# Substitutions in a nanobody directed at a DUF2158 domain-containing protein

The target is a DUF2158 domain-containing protein: MITRKFKPGDWVKIKGKNDSPKMEILKYISKEDPITGITNNDSVVECVYYKSGERFTRSIHQNRLLKLRETGGIYKA

The starting nanobody, numbered sequentially rather than by an antibody scheme, is: DVQLVESGGGLVQAGGSLRLSCAASGFTLSGYILYWGRQAPGKGREWVSGINSDGGRTYYADSVKGRFTISRDNAKNTLYLQMNNLKPEDTALYYCARYDLDDDSEIYWGQGTQVTVSS

Predicted complex (target, then binder):
Amino acid sequence: MITRKFKPGDWVKIKGKNDSPKMEILKYISKEDPITGITNNDSVVECVYYKSGERFTRSIHQNRLLKLRETGGIYKA
Amino acid sequence: DVQLVESGGGLVQAGGSLRLSCAASGFTLSGYILYWGRQAPGKGREWVSGINSDGGRTYYADSVKGRFTISRDNAKNTLYLQMNNLKPEDTALYYCARYDLDDDSEIYWGQGTQVTVSS
Repeated sequence: MITRKFKPGDWVKIKGKNDSPKMEILKYISKEDPITGITNNDSVVECVYYKSGERFTRSIHQNRLLKLRETGGIYKA
Repeated sequence: DVQLVESGGGLVQAGGSLRLSCAASGFTLSGYILYWGRQAPGKGREWVSGINSDGGRTYYADSVKGRFTISRDNAKNTLYLQMNNLKPEDTALYYCARYDLDDDSEIYWGQGTQVTVSS
């Protein structure tokens, strides 16, 4: 059984990457491994971030993400 | 500090069995798709087997189907490959791997463990 770590609206950064943008979780997405055909439904999240006012998205494995705290505009692990 | 360390390789007679282990450190195996690959001398690397995050789905290359069994023990942070009815063509360096299936598409490889099957 795979446990989802995040919910839509959670704020996150990539672990161990100082220049990671602050990102918002949109949803879990399905990924099919092109090598084996194995599908992962509960481990990869679509994240959104903004750069110079432009919206970008990325898919990132949930175990690479650190949830930020949502208090006072300060986000901490 | 993500590491995968394989063990359990060795020299075995054709028809014999070996069980390979892959110990993970610096991360927990849960939530990842995990793989065994192999590389015979003078040949390219090929994928042997894969297992999804909870063990509910598995993949085997045709050449090993019915003889090899992949499994995972998330509590022990370890991936396994049970190899039965070994053949000389199974001789190779066997690697485990973690593939994140995200936009960064990184694959993390172990150093490998040698399996040699004598006729």

All structures and outcomes described here are computed predictions, and no binding has been measured.

## S30D, G31V and S53E

In the starting binder, the S30 backbone hydrogen-bonds to target N63 and the G31 backbone to target S43 and H61, while S53 rests against target I2. Together, S30D, G31V and S53E seem to enhance predicted affinity, and all are carried forward.

The pose shifts. Binder D30 keeps the backbone bond, V31 lies against target H61, N63 and R64, and E53 hydrogen-bonds to target S43 and H61. Binder Y32 also gains a hydrogen bond to target R64. The larger side chains probably fill this patch better, although their contributions are not separated here.

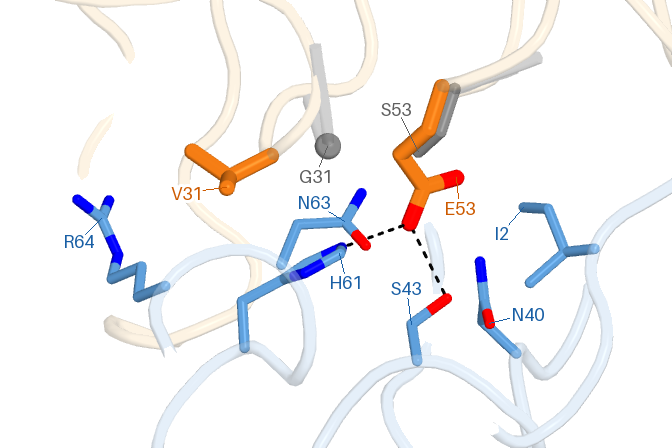
G31V and S53E near target I2, S43, H61 and N63, with the old binder laid onto the new pose, old side chains gray, new ones orange and target residues blue. Dashes in these pictures mark polar contacts in a single prediction; a bond that most other predictions lack is treated as absent in the text.

## I33V, E53S and D100E

Binder I33 touches target D33, E53 bonds to target S43 and H61, and D100 forms a salt bridge with target R64. The modelled effect of I33V, E53S and D100E is to lower affinity sharply, and they are discarded.

No reliable pose emerges. Serine may be too short to replace the glutamate at position 53, but the other substitutions could also contribute.

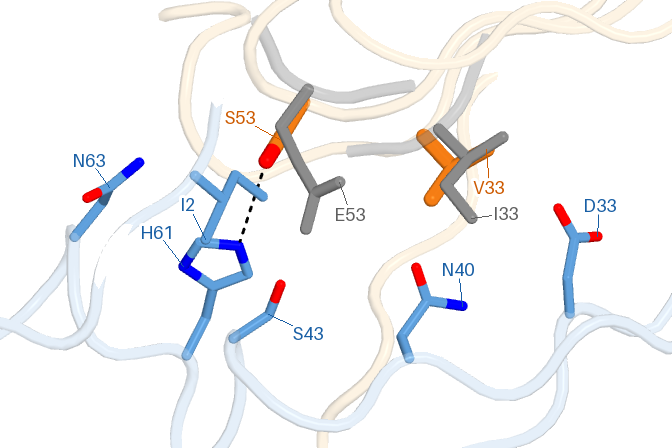
E53S and I33V near target I2, D33, S43 and H61.

## Y59N and D102F

Binder Y59 contacts target T36, while D102 bonds to the target's H61 backbone and pairs with its R64. Set against the best design so far, the Y59N and D102F variant comes out behind in predicted affinity.

Binder N59 bonds to the backbone of target T36, and F102 lies against target K31, V44 and S59. These gains probably cannot repay the lost salt bridge and hydrogen bond, which a phenyl ring cannot supply.

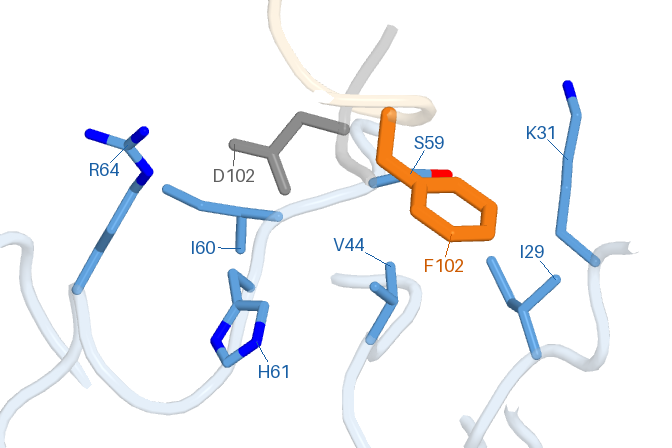
D102F among target K31, V44, S59, H61 and R64.

## D30S, V31S and E53S

Binder D30, V31 and E53 together engage target I2, S43, H61, N63 and R64. With D30S, V31S and E53S, the prediction points to looser binding than in the best design so far.

In a shifted pose, binder S30 has no persistent contact, S31 only grazes the surface, and S53 retains just target I2. The serines appear too small to cover this patch.

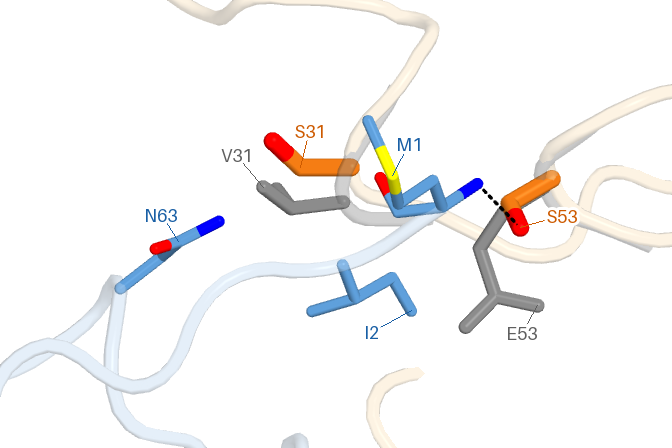
E53S and V31S near target M1, I2 and N63, with the old binder laid onto the new pose.

## Y35F and D102E

Binder Y35 hydrogen-bonds to target D33 and touches target I35, while D102 engages target I60, H61 and R64. When Y35F and D102E are introduced, computed binding is essentially unchanged, and the pair is not adopted.

Lacking the hydroxyl, binder F35 keeps only target I35. Binder E102 preserves the aspartate's interactions and adds packing against target R64. A loss and a gain may cancel, or both may be small.

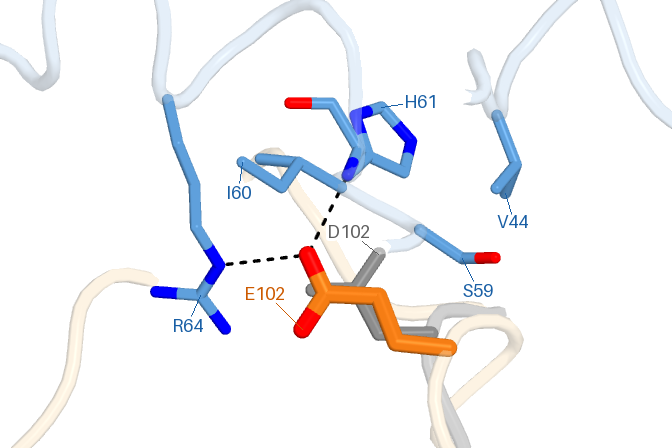
D102E beside target I60, H61 and R64.

## Y32D, E53A and D54K

Binder Y32 hydrogen-bonds to target R64, E53 to target S43 and H61, and D54 to the backbone of target M1 and I2. Y32D, E53A and D54K seem to diminish predicted affinity greatly.

The variant cannot be placed with confidence. Alanine has no side-chain hydrogen bonds to offer, and lysine cannot accept them as aspartate does, so several polar anchors may fail at once.

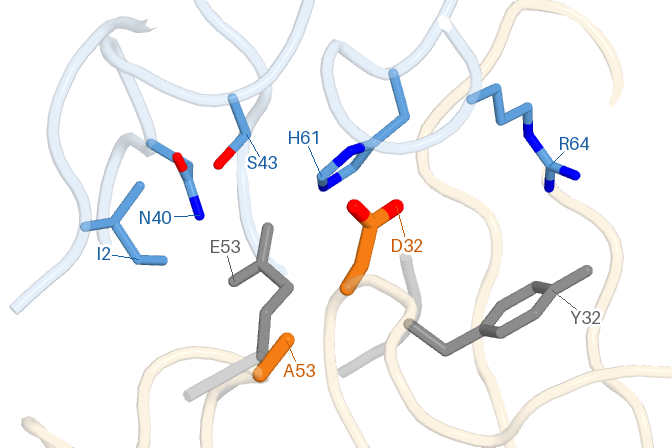
E53A and Y32D near target S43, H61 and R64, with the variant laid onto the earlier pose.

## D30Q, D54L and L101E

Binder D30 bonds through its backbone to target N63, D54 holds the start of the target chain, and L101 touches target H61. The computed consequence of D30Q, D54L and L101E is much lower affinity.

The binding geometry is left uncertain. Plausible costs include losing the hydrogen bonds of binder D54 and placing a charge where leucine packed.

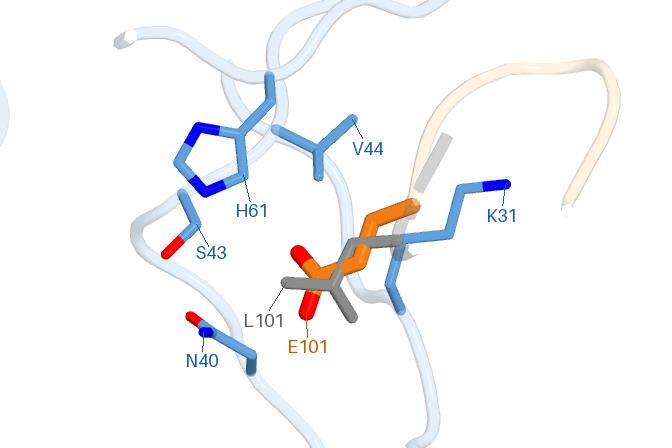
L101E near target K31, N40, V44 and H61.

## Y35T

Binder Y35 lies against target D33 and I35, hydrogen-bonding to the former. The predicted affinity of the Y35T variant falls behind that of the best design so far.

Binder T35 touches only target I35. Threonine retains a hydroxyl but probably holds it too near the backbone to reach the aspartate.

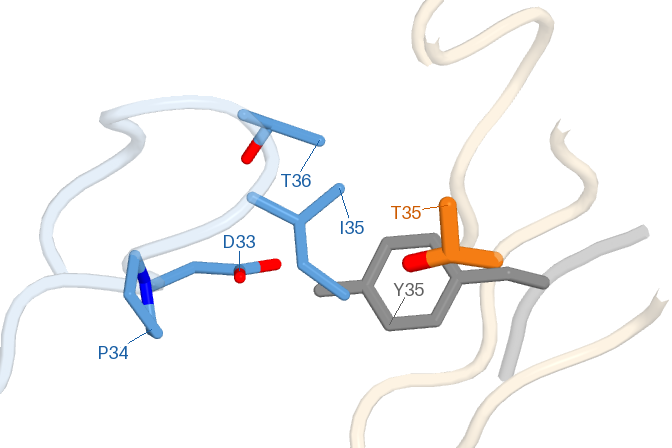
Y35T beside target D33, P34, I35 and T36.

## E53L, D54I and D104W

Binder E53 and D54 hydrogen-bond to target S43, H61, M1 and I2, and D104 forms a salt bridge with target K31. E53L, D54I and D104W are flagged by the prediction as probably binding far more loosely than the best design so far.

No dependable pose is found. Exchanging these carboxylates for hydrophobic groups presumably leaves their polar partners unsatisfied, though no single substitution can be blamed.

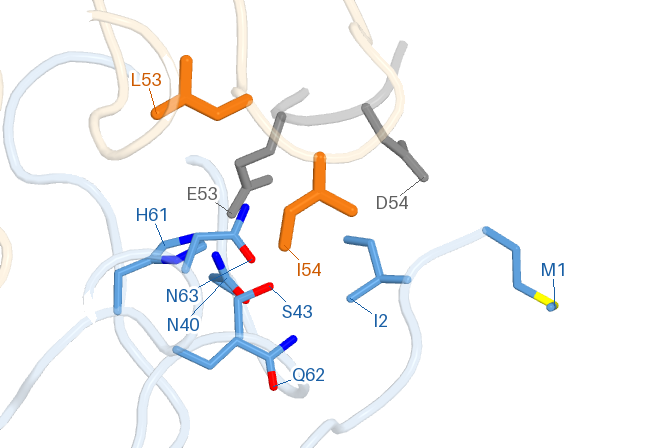
D54I and E53L near target M1, I2, S43 and H61.

## Y99L and D102E

Binder Y99 rests on target P34, and D102 sits against target I60 and H61 while pairing with R64. When Y99L and D102E enter the best design so far, modelled binding improves, and both are retained.

Binder L99 keeps the proline contact, E102 again adds packing against target R64, and D103 gains a salt bridge to target K31 and a hydrogen bond to target S59. The smaller leucine and longer glutamate may let CDR3 settle more favorably, but neither is tested alone.

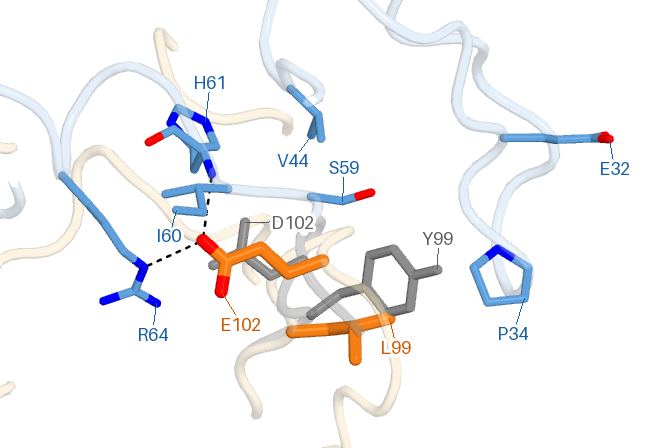
D102E and Y99L near target P34, I60, H61 and R64.

## T28S

Binder T28, in CDR1, makes no lasting contact with the target. T28S seems to leave predicted affinity intact and is not adopted.

Serine is likewise unengaged, which probably explains why the missing methyl group matters little.

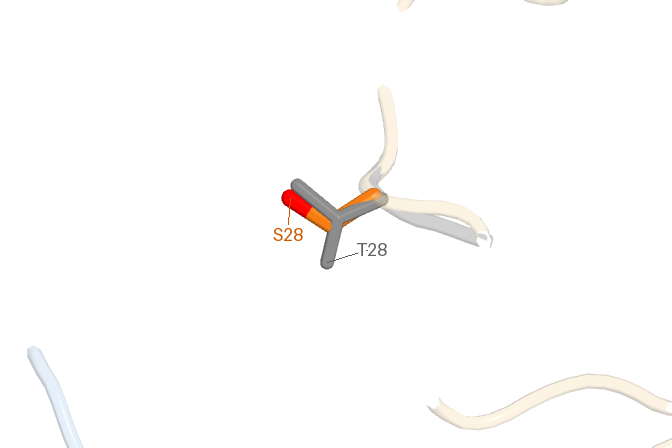
T28S, with no target residue close enough to be drawn.

## V31Y, E53A and E102D

Binder V31 contacts target H61, N63 and R64, E53 now bonds to target N40 as well as S43 and H61, and E102 lies along target I60, H61 and R64. The predicted effect of V31Y, E53A and E102D is a steep fall in affinity.

Binder Y31 touches only target N63, and A53 only target I2. Binder D102 keeps its polar bonds but packs less. Tyrosine may be too bulky for the valine's site, while the shortened side chains lose reach.

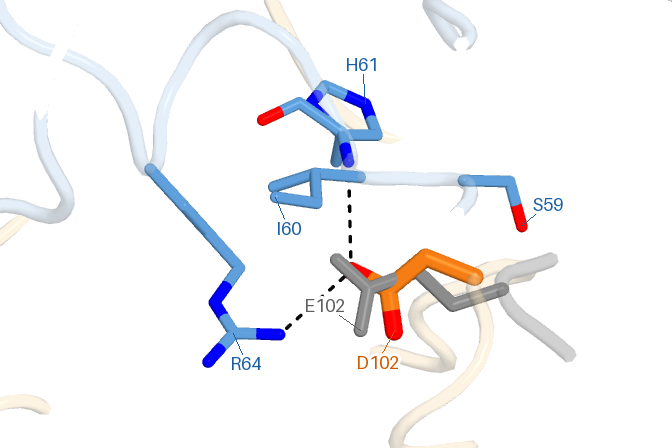
E102D beside target S59, I60, H61 and R64.

## E53S and E102D

Binder E53 and E102 both engage target H61, the former also bonding to target N40 and S43, the latter to target R64. Against the best design so far, the E53S and E102D variant comes out far behind in computed affinity.

Binder S53 keeps only a bond to target H61, D102 retains the salt bridge without packing against target R64, and D54 loses target M1. Since binder V31 is unchanged, shortening these glutamates appears sufficient for a large loss.

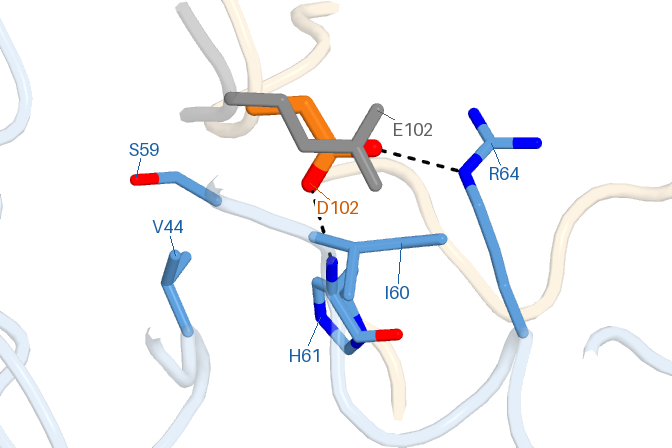
E102D near target V44, I60, H61 and R64.

## Y35R

Binder Y35 still bonds to target D33 and lies against target I35. For Y35R, the prediction signals much looser binding than in the best design so far.

No trustworthy pose results. Although arginine could in principle pair with the aspartate, a flexible, charged chain is probably a poor substitute for an aromatic ring beside the isoleucine.

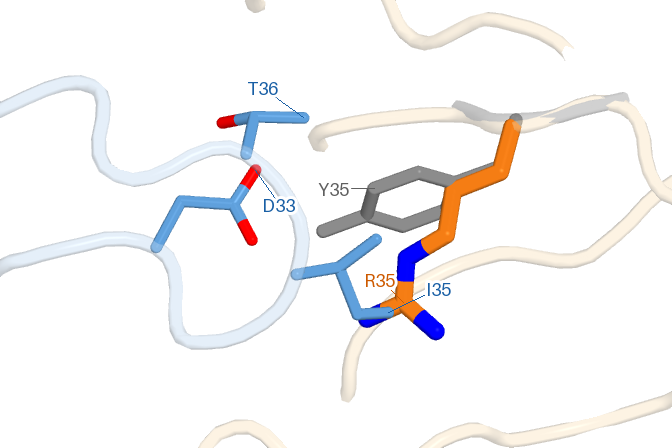
Y35R near target D33, I35 and T36, with the variant laid onto the earlier pose.

## D30S

Binder D30 touches target N63 and bonds to it through the backbone. When D30S is introduced alone, predicted binding is weakened.

Binder S30 preserves the bond but loses the packing, and D54 loosens its hold on target M1 and I2. Aspartate may therefore help position the neighboring loops.

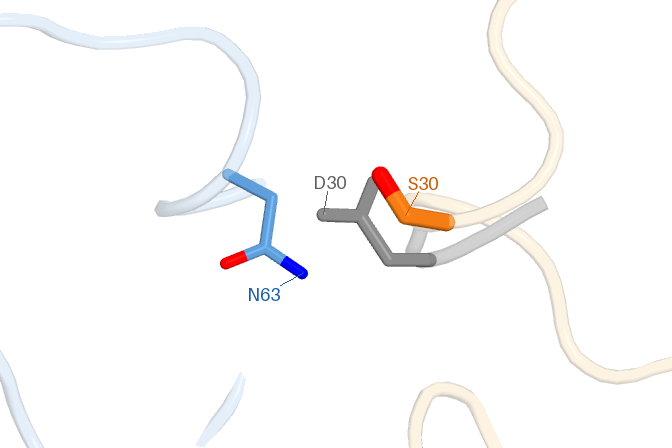
D30S beside target N63.

## E106R

Binder E106, in CDR3, has no stable target partner. E106R seems to enhance predicted affinity and is kept.

Arginine has no stable partner either, so direct contacts do not explain the gain. Elsewhere, binder L99 gains target D33, L101 reaches target V44 and S105 bonds to the backbone of target E32, while other contacts lapse, including the salt bridge from binder D100 to target R64. An indirect effect of loop shape or charge is possible.

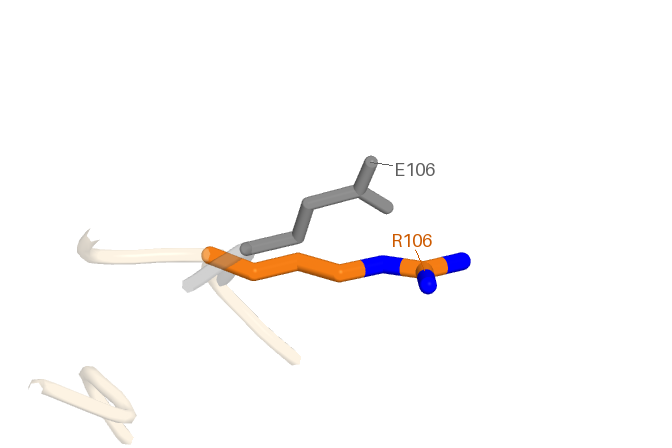
E106R, with the old binder laid onto the new pose and no target residue close enough to be drawn.

## The design carrying S30D, G31V, S53E, Y99L, D102E and E106R

The best design overall has a confidently modelled interface and is predicted to bind far better than the starting nanobody: DVQLVESGGGLVQAGGSLRLSCAASGFTLDVYILYWGRQAPGKGREWVSGINEDGGRTYYADSVKGRFTISRDNAKNTLYLQMNNLKPEDTALYYCARLDLEDDSRIYWGQGTQVTVSS

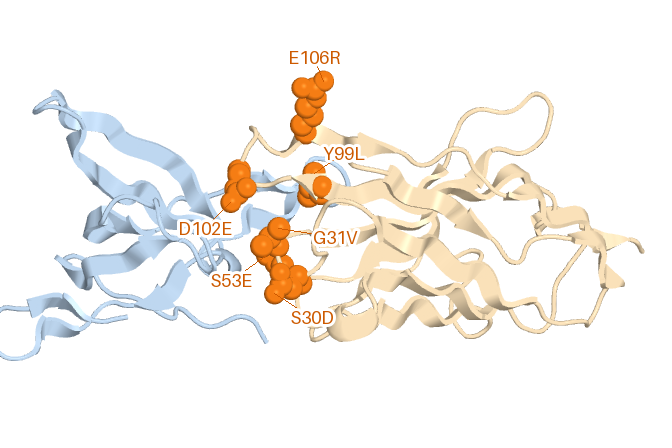
The whole final complex, with the target pale blue, the binder pale orange and side chains that differ from the start as orange spheres.

The predictions favor a binder that surrounds target H61 and its neighbors with a compact hydrophobic valine at position 31 and glutamates at 53 and 102. Binder E53 reaches target S43 and H61, while E102 both pairs with and lies against target R64. Aspartate is preferred to serine at binder position 30, and D54 holds target M1, although it is never changed alone.

Along target D33 to T36, the predictions favor an aromatic ring at binder position 35, with tyrosine adding a hydrogen bond, and accommodate leucine at 99. Arginine is preferred to glutamate at binder position 106, apparently indirectly. They disfavor threonine or arginine at 35, and combinations that shorten the glutamates or strip the carboxylates from binder positions 53, 54 or 102.